Researcher: The target is the 4-fold beta flower domain-containing protein from Bacteria division WOR-3, possibly just one domain of it.

Target sequence: MTGDLPIYDKFGTAQYRLCDLVFYDYQGKPRGFLVGEAVYDIRGQHRGFYKSYVMRDRMGMVIGFAEGARIEGMTLPLVNIPSVPYRNLPAPEPPPDCNHKDCREGPPKWSMMPLGNMLVL

Starting nanobody, numbered sequentially along the chain: QVQLAETGGGLVQPGGARTLSCAASESISSLYAMGWYRQAPGKPRELVAEIFSDGSTAYGDSLKGRFTISRDNAANTVNLQMNNLAPEDTALYYCNADKLRSGRLSTYWGQGTQVTVSS

This is the structural model for those sequences.
């Protein structure tokens, strides 16, 4: 199981935490799921991908990263490691139609969508 | 507000073909994505196909290259060519569009058009 893994935006600010295949925000609220390489929001809508410490939107553009990410042709910002909430709220099971999707790897460019908006629509 | 209008549904024999069209009230070249979803009775809505602002496409897992999405900028429509239709393709087909504004996506849906495949 991946531990409590911060996911940073293009400014090095953590917006989500990946814990046991669930994306939580910094208030401990579940916001999405990881199913294979596919990222779904809490309602089961496909929002993008996560592979090898890199988070990508549906077009394959980089939207976030975890420590250890390396992206050819791209310089990642220094990060601010945040305080972790004292607990997570319970996460529901992913909806049954949330299937694995192979990660789409786009060019080494930042998404026009901020990471913080990825899972809250 | 983006308004979407689907056309092209109807009754089709197995093995047949059909093209669905979705007209948008705004220029389709400025939208983040447009696509088609379908919903059979008692089933969740599922992705059929989508086309992004850069022209790239994605398809639902079960379609196996039978369906093709395209844009017609002159007609301001997004079209879904469906070939080799089977009873499992029977569903209400919805057009949708995502508009990206100030870093936020808003999703708009059409009313749907029924495709029925029967022997």
């Amino acid at each position: 199981m991946t531990g409590d893994l911060p996911i940073y935006d293009k400014f090095g600010t953590a917006q989500y935490r990946l814990c046991d295949l669930v994306f939580y925000d910094y208030q401990g609220k579940p916001r999405g799921f990881l199913v294979g390489e596919a990222v779904y929001d809490i309602r089961g809508q496909h929002r993008g991908f996560y592979k090898s410490y890199v988070m990508r939107d549906r077009m394959g553009m980089v939207i976030g990263f975890a420590e250890g990410a390396r992206i050819e042709g791209m310089t990642l910002p220094l990060v601010n490691i945040p305080s972790v909430p004292y607990r997570n709220l319970p996460a529901p099971e992913p909806p049954p139609d949330c299937n694995h999707k192979d990660c789409r790897e786009g060019p080494p460019k930042w998404s026009m969508m901020p990471l913080g908006n990825m899972l809250v629509l | 507000q983006v308004q979407l209008a689907e056309t092209g549904g109807g009754l089709v024999q197995p093995g047949g073909a059909r093209t669905l069209s979705c007209a948008a009230s705004e220029s389709i070249s400025s939208l983040y994505a447009m696509g088609w979803y379908r919903q059979a009775p008692g089933k969740p809505r599922e992705l059929v196909a989508e086309i992004f602002s850069d022209g790239s496409t994605a398809y639902g897992d079960s379609l196996k290259g039978r369906f093709t999405i395209s844009r017609d900028n002159a007609a301001n429509t997004v079209n879904l060519q469906m070939n080799n239709l089977a009873p499992e393709d029977t569903a209400l087909y919805y057009c949708n569009a995502d508009k990206l504004r100030s870093g936020r996506l808003s999703t708009y849906w059409g009313q749907g058009t029924q495709v029925t495949v029967s022997s």

Modeller: All structures and outcomes here are computed predictions, with no experimental confirmation.

Researcher: Round 1 is G103->L, in the binder's CDR3. The glycine backbone hydrogen-bonds to the target's N117. What does leucine do?

Modeller: Predicted stability is essentially unchanged, so the starting design remains the incumbent, the best so far. Leucine keeps the hydrogen bond and rests against the target's P114, while the binder's R104 gains contact with the target's N117. These additions bring no evident benefit.

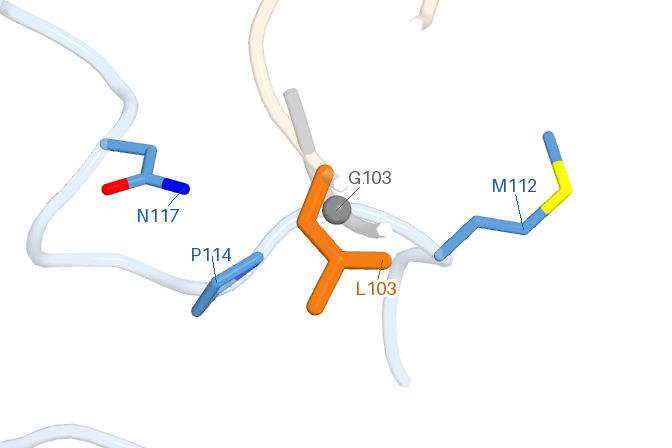
G103->L near the target's M112, P114 and N117, with the old side chain gray, the new one orange and target residues blue. Dashes in these pictures mark polar contacts in a single prediction; the text follows the consensus of the predictions, so the two can differ.

Researcher: Round 2 makes F52->E in CDR2, where phenylalanine lies against the target's R58, M59 and R104.

Modeller: That is predicted to destabilize the complex severely, leaving no reliable binding pose. Glutamate might seem suited to two arginines, but it probably cannot replace a broad ring covering methionine and the arginines' hydrocarbon stems.

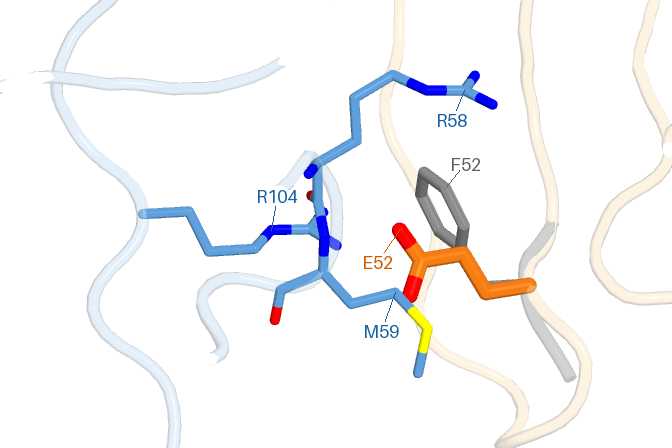
F52->E overlaid on the incumbent's pose, with the target's R58, M59 and R104.

Researcher: Round 3 pairs S53->L in CDR2 with G103->V. The serine grazes the target's M59, and the glycine bonds to its N117.

Modeller: The pair is predicted to destabilize the complex greatly, and the binder's placement becomes uncertain. Valine branches close to the backbone and might strain CDR3, but either mutation could be responsible.

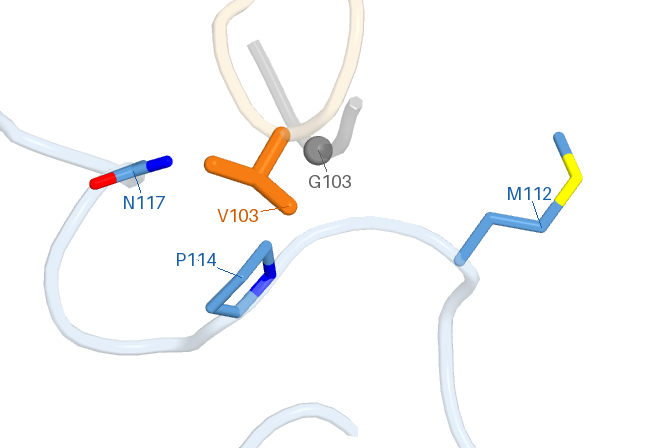
G103->V beside the target's M112, P114 and N117.

Researcher: What about D54->S with L105->Y in round 4? In CDR2, D54 contacts the target's M59, and in CDR3, L105 meets its M113.

Modeller: They are predicted to destabilize the complex sharply, with no dependable pose. Serine shortens one contacting side chain and tyrosine enlarges another, so both patches may fit less well.

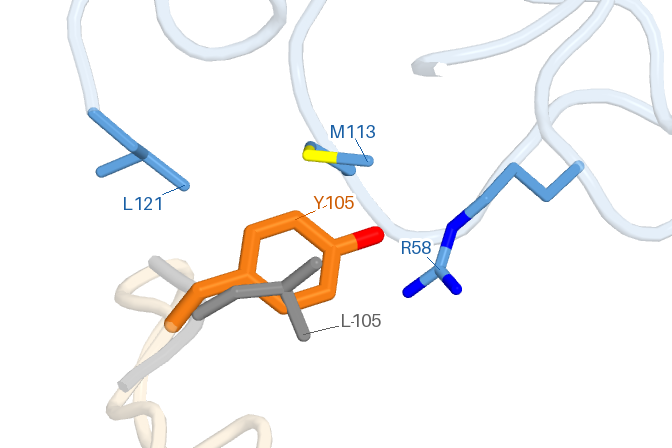
L105->Y overlaid on the incumbent's pose, with the target's R58, M113 and L121.

Researcher: Round 5 is T57->W, at a CDR2 position that only brushes the target's R104.

Modeller: Tryptophan is predicted to destabilize the complex heavily, and no clear pose emerges. So light a contact explains little, though the large ring may disturb the shape of CDR2.

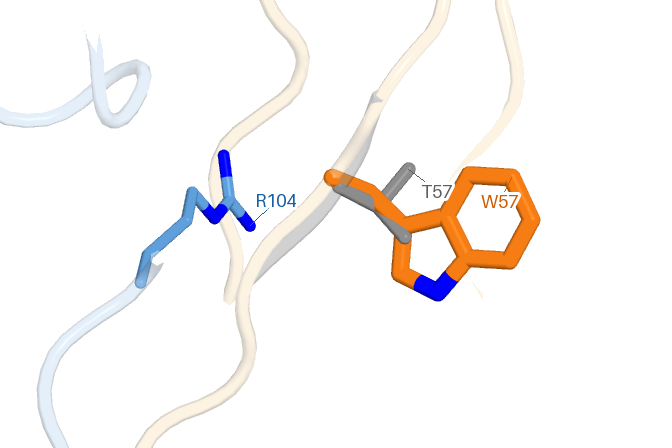
T57->W overlaid on the incumbent's pose, with the target's R104.

Researcher: Round 6 combines A58->L with G103->V. The binder's A58, in CDR2, makes marginal contact with the target's R104, while G103 bonds to the target's N117.

Modeller: This combination is predicted to destabilize the complex drastically, and the pose is unresolved. Both rounds containing V103 fare badly, which casts suspicion on it without isolating it.

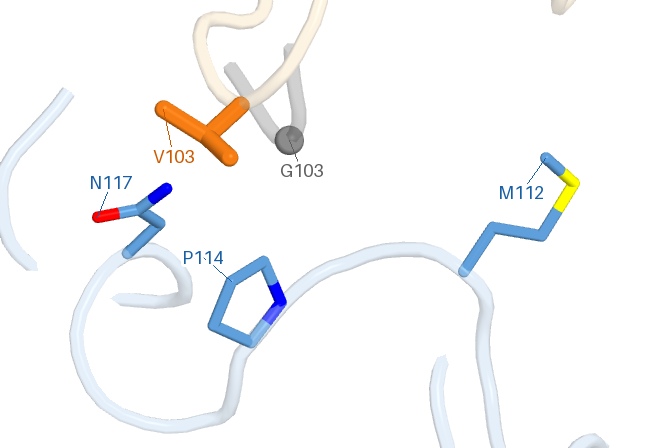
G103->V overlaid on the incumbent's pose, with the target's M112, P114 and N117.

Researcher: In round 7, L105->V shortens the side chain resting on the target's M113. Does one carbon matter?

Modeller: Apparently so: it is predicted to destabilize the complex severely, with no trustworthy placement. Valine is still hydrophobic, so the likely problem is reach, or how it sits within the loop.

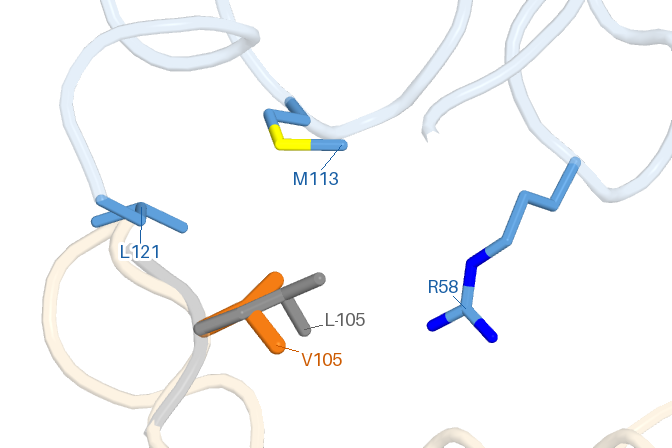
L105->V overlaid on the incumbent's pose, with the target's R58, M113 and L121.

Researcher: Round 8 changes CDR3 with D98->Y, G103->Y and L105->M. The old residues form a salt bridge to the target's R58, a backbone bond to its N117 and a contact with its M113, respectively.

Modeller: Together they are predicted to destabilize the complex greatly, and no convincing pose remains. Tyrosine cannot supply aspartate's negative charge, a plausible cost, but the individual effects are inseparable.

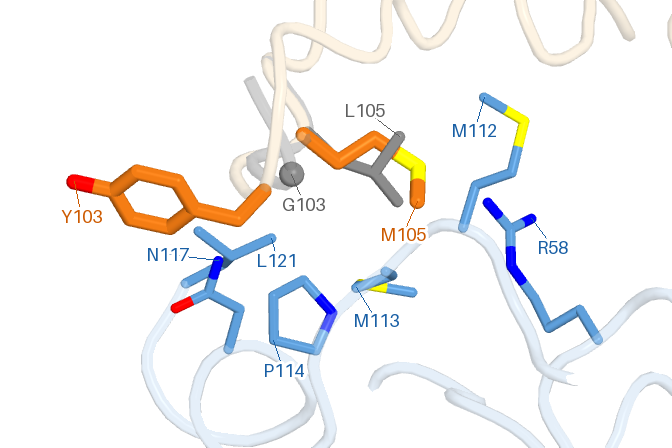
G103->Y and L105->M overlaid on the incumbent's pose, with the target's R58, M112, M113, P114 and N117.

Researcher: Round 9 brings F52->M, T57->D and D98->W. F52 covers the target's R58, M59 and R104, T57 skims that R104, and D98 pairs with that R58.

Modeller: These are predicted to destabilize the complex sharply, leaving the docking uncertain. The target's R58 loses both an aromatic neighbour and an acidic partner, which may be the cause.

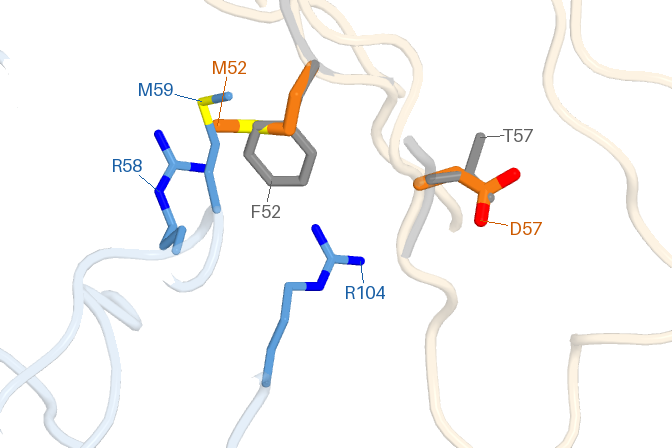
F52->M and T57->D overlaid on the incumbent's pose, with the target's R58, M59 and R104.

Researcher: Round 10 is G103->D alone, at the backbone bond to the target's N117.

Modeller: Aspartate is predicted to destabilize the complex heavily, with no reliable pose. Since leucine is tolerated, having a side chain is not itself the problem. A charge may be poorly accommodated beside the target's nonpolar P114.

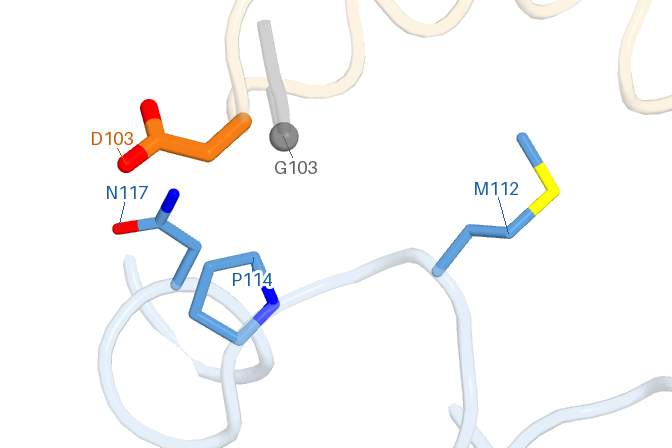
G103->D beside the target's M112, P114 and N117.

Researcher: Round 11 has S53->W and L105->N, replacing a faint contact with the target's M59 and a fuller one with its M113.

Modeller: The two are predicted to destabilize the complex drastically, and the binder finds no clear position. Polar asparagine may be a poor partner for methionine, or tryptophan may crowd CDR2.

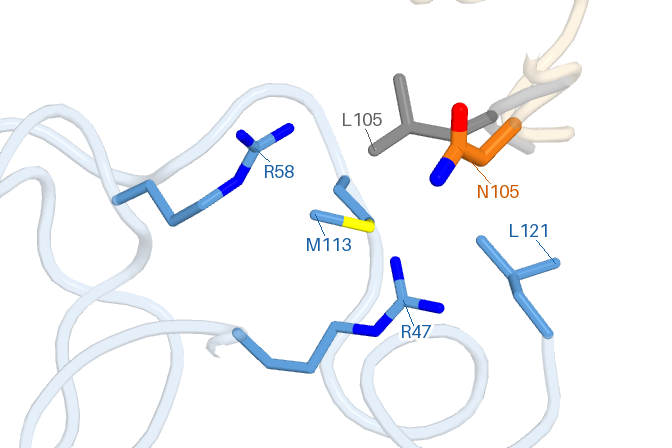
L105->N overlaid on the incumbent's pose, with the target's R47, R58, M113 and L121.

Researcher: Round 12 makes Y32->L, F52->L and G103->K. Y32, in CDR1, leans on the target's M59. F52 covers the target's R58, M59 and R104, and G103 bonds to its N117.

Modeller: This set is predicted to destabilize the complex, clearly though less steeply, and the pose is again uncertain. Removing both rings around the target's M59 could contribute, as could the new charge.

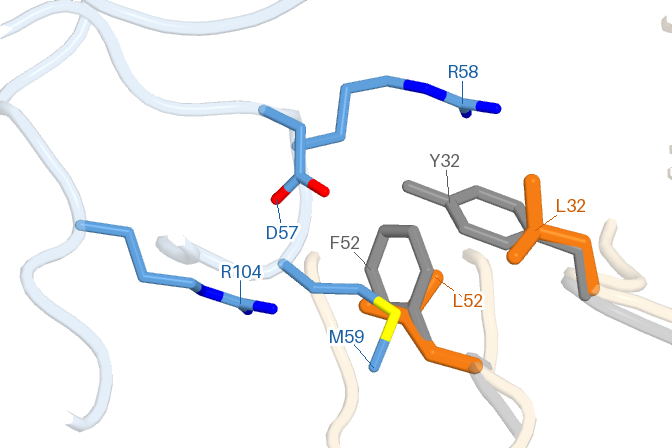
F52->L and Y32->L overlaid on the incumbent's pose, with the target's D57, R58, M59 and R104.

Researcher: Round 13 puts a ring at the backbone contact with the target's N117, through G103->F.

Modeller: Phenylalanine is predicted to destabilize the complex severely, with no dependable placement. Hydrophobicity alone is apparently insufficient: a rigid ring may not fit where leucine can.

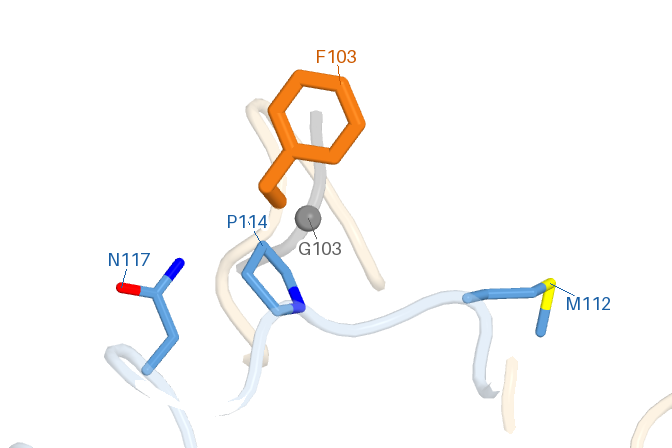
G103->F beside the target's M112, P114 and N117.

Researcher: Round 14 is T107->R in CDR3. The threonine has no consistent contact with the target.

Modeller: Arginine is predicted to stabilize the complex, and this design becomes the incumbent. R107 lies close to the target's R58, where like charges would ordinarily repel, so the contacts do not explain the gain.

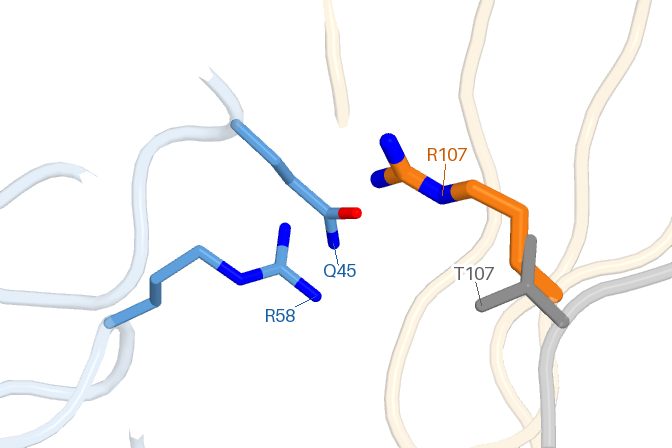
T107->R with the target's Q45 and R58.

Researcher: Round 15 adds Y32->D and D98->Y to that design. Y32 rests on the target's M59, and D98 forms a salt bridge with its R58.

Modeller: They are predicted to destabilize the complex greatly, and no credible pose results. Losing the ring or the salt bridge could each account for it. Every variant replacing D98 fares badly, though always alongside other mutations.

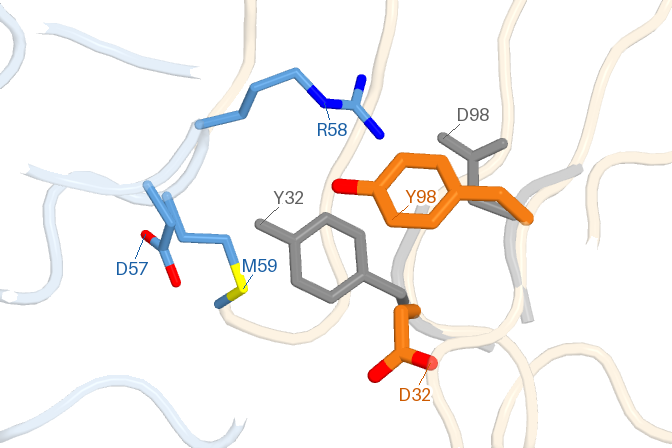
Y32->D and D98->Y overlaid on the incumbent's pose, with the target's D57, R58 and M59.

Researcher: How does L105->I fare in round 16, where leucine meets the target's M113?

Modeller: It is predicted to leave stability about the same, so the incumbent keeps leucine. Isoleucine preserves the contact. It branches like valine but is a carbon longer, suggesting that size matters more than branching.

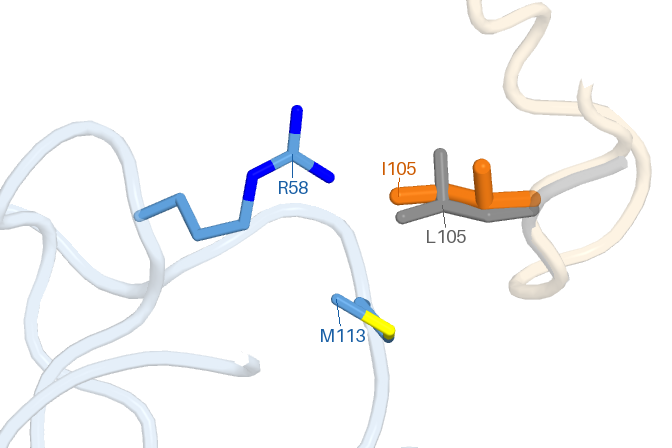
L105->I with the target's R58 and M113.

Researcher: Round 17 makes S56->Q and A58->S in CDR2. S56 hydrogen-bonds to the target's R104, while A58 has no steady contact in the incumbent.

Modeller: This pair is predicted to stabilize the complex, and both mutations join R107 in the incumbent. Q56 keeps the hydrogen bond to the target's R104, lies against that residue, and also bonds to the backbone of the target's M59. S58 just grazes the same arginine. Glutamine's longer reach is a plausible explanation, although serine's share is unknown.

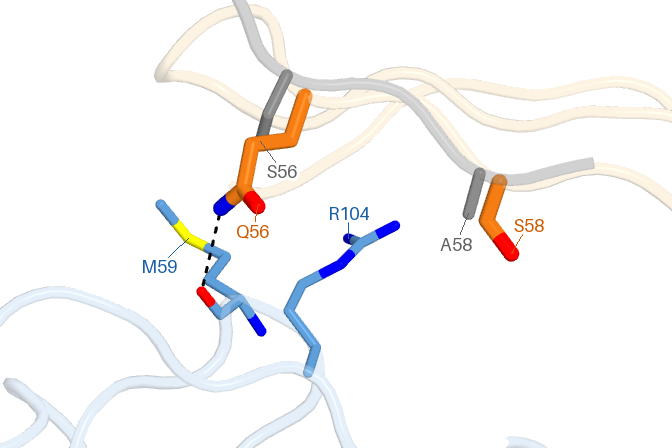
S56->Q and A58->S with the target's M59 and R104.

Researcher: Round 18 combines Y32->F, at the contact with the target's M59, and L105->F, at the contact with its M113.

Modeller: The combination is predicted to destabilize the complex heavily, leaving the pose in doubt. The tyrosine hydroxyl may matter, or a ring may be too bulky at binder position 105.

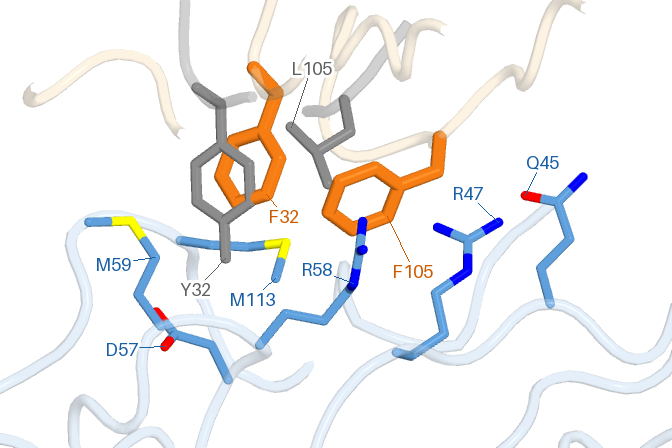
Y32->F and L105->F overlaid on the incumbent's pose, with the target's R58, M59 and M113 among the residues drawn.

Researcher: Round 19 has S53->M, S102->D and L105->M. S53 skims the target's M59, S102 in CDR3 has no regular contact, and L105 rests on the target's M113.

Modeller: The three are predicted to stabilize the complex, and all are carried forward. M53 nestles against the target's M59 and M112, while D102 still lacks steady contact and M105 only brushes the target's M113. Flexible methionine bridging two nonpolar side chains may supply the gain, but no variant tests it alone.

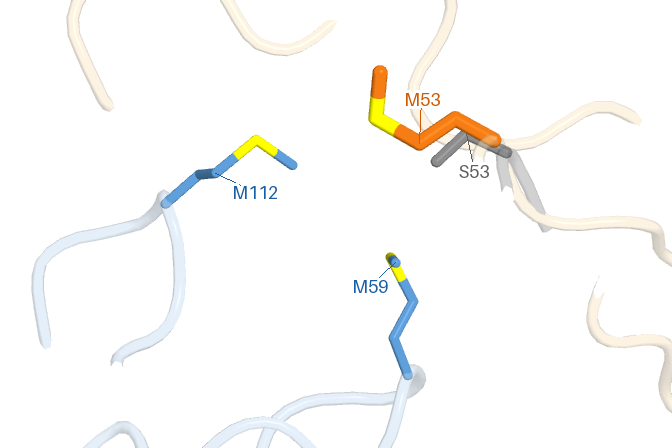
S53->M with the target's M59 and M112.

Researcher: Which design is best overall?

Modeller: The one from round 19, carrying S53->M, S56->Q, A58->S, S102->D, L105->M and T107->R. It is predicted to stabilize the complex greatly relative to the start, and its interface is modelled with confidence.

Final sequence: QVQLAETGGGLVQPGGARTLSCAASESISSLYAMGWYRQAPGKPRELVAEIFMDGQTSYGDSLKGRFTISRDNAANTVNLQMNNLAPEDTALYYCNADKLRDGRMSRYWGQGTQVTVSS

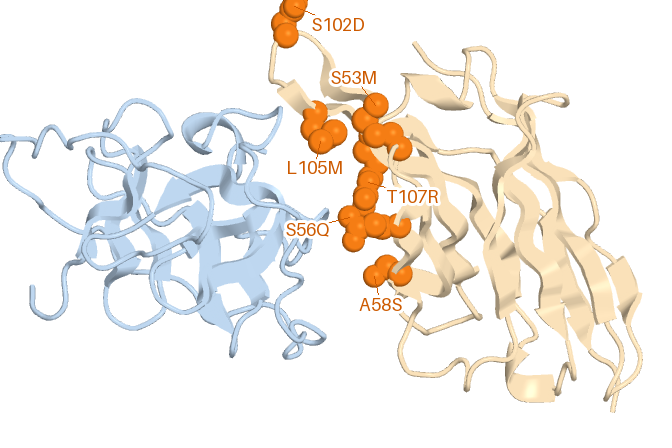
The whole final complex, with the target pale blue, the binder pale orange and side chains that differ from the start as orange spheres.

Researcher: What does this target want from a binder?

Modeller: The predictions favor acidic partners for the target's R58, supplied by the binder's E50 and D98, with aromatic F52 alongside. The target's M59 and M112 suit nonpolar cover: binder Y32 and M53 reach both, F52 and D54 meet the first, and L100 meets the second.

Hydrogen bonds complete the modelled interface. Binder Q56 reaches the backbone of the target's M59, the backbone of binder T57 bonds to the target's R104, and that of binder G103 bonds to the target's N117, which the binder's own R104 also contacts.

On the binder, the predictions favor glycine or leucine at 103, leucine, isoleucine or, in combination, methionine at 105, and arginine at 107, for unclear reasons. They argue against glutamate at 52, tryptophan at 57, aspartate or phenylalanine at 103, and valine at 105. Replacing Y32 or D98, or putting a ring at 105, also looks unfavorable, though that evidence comes only from combined mutations.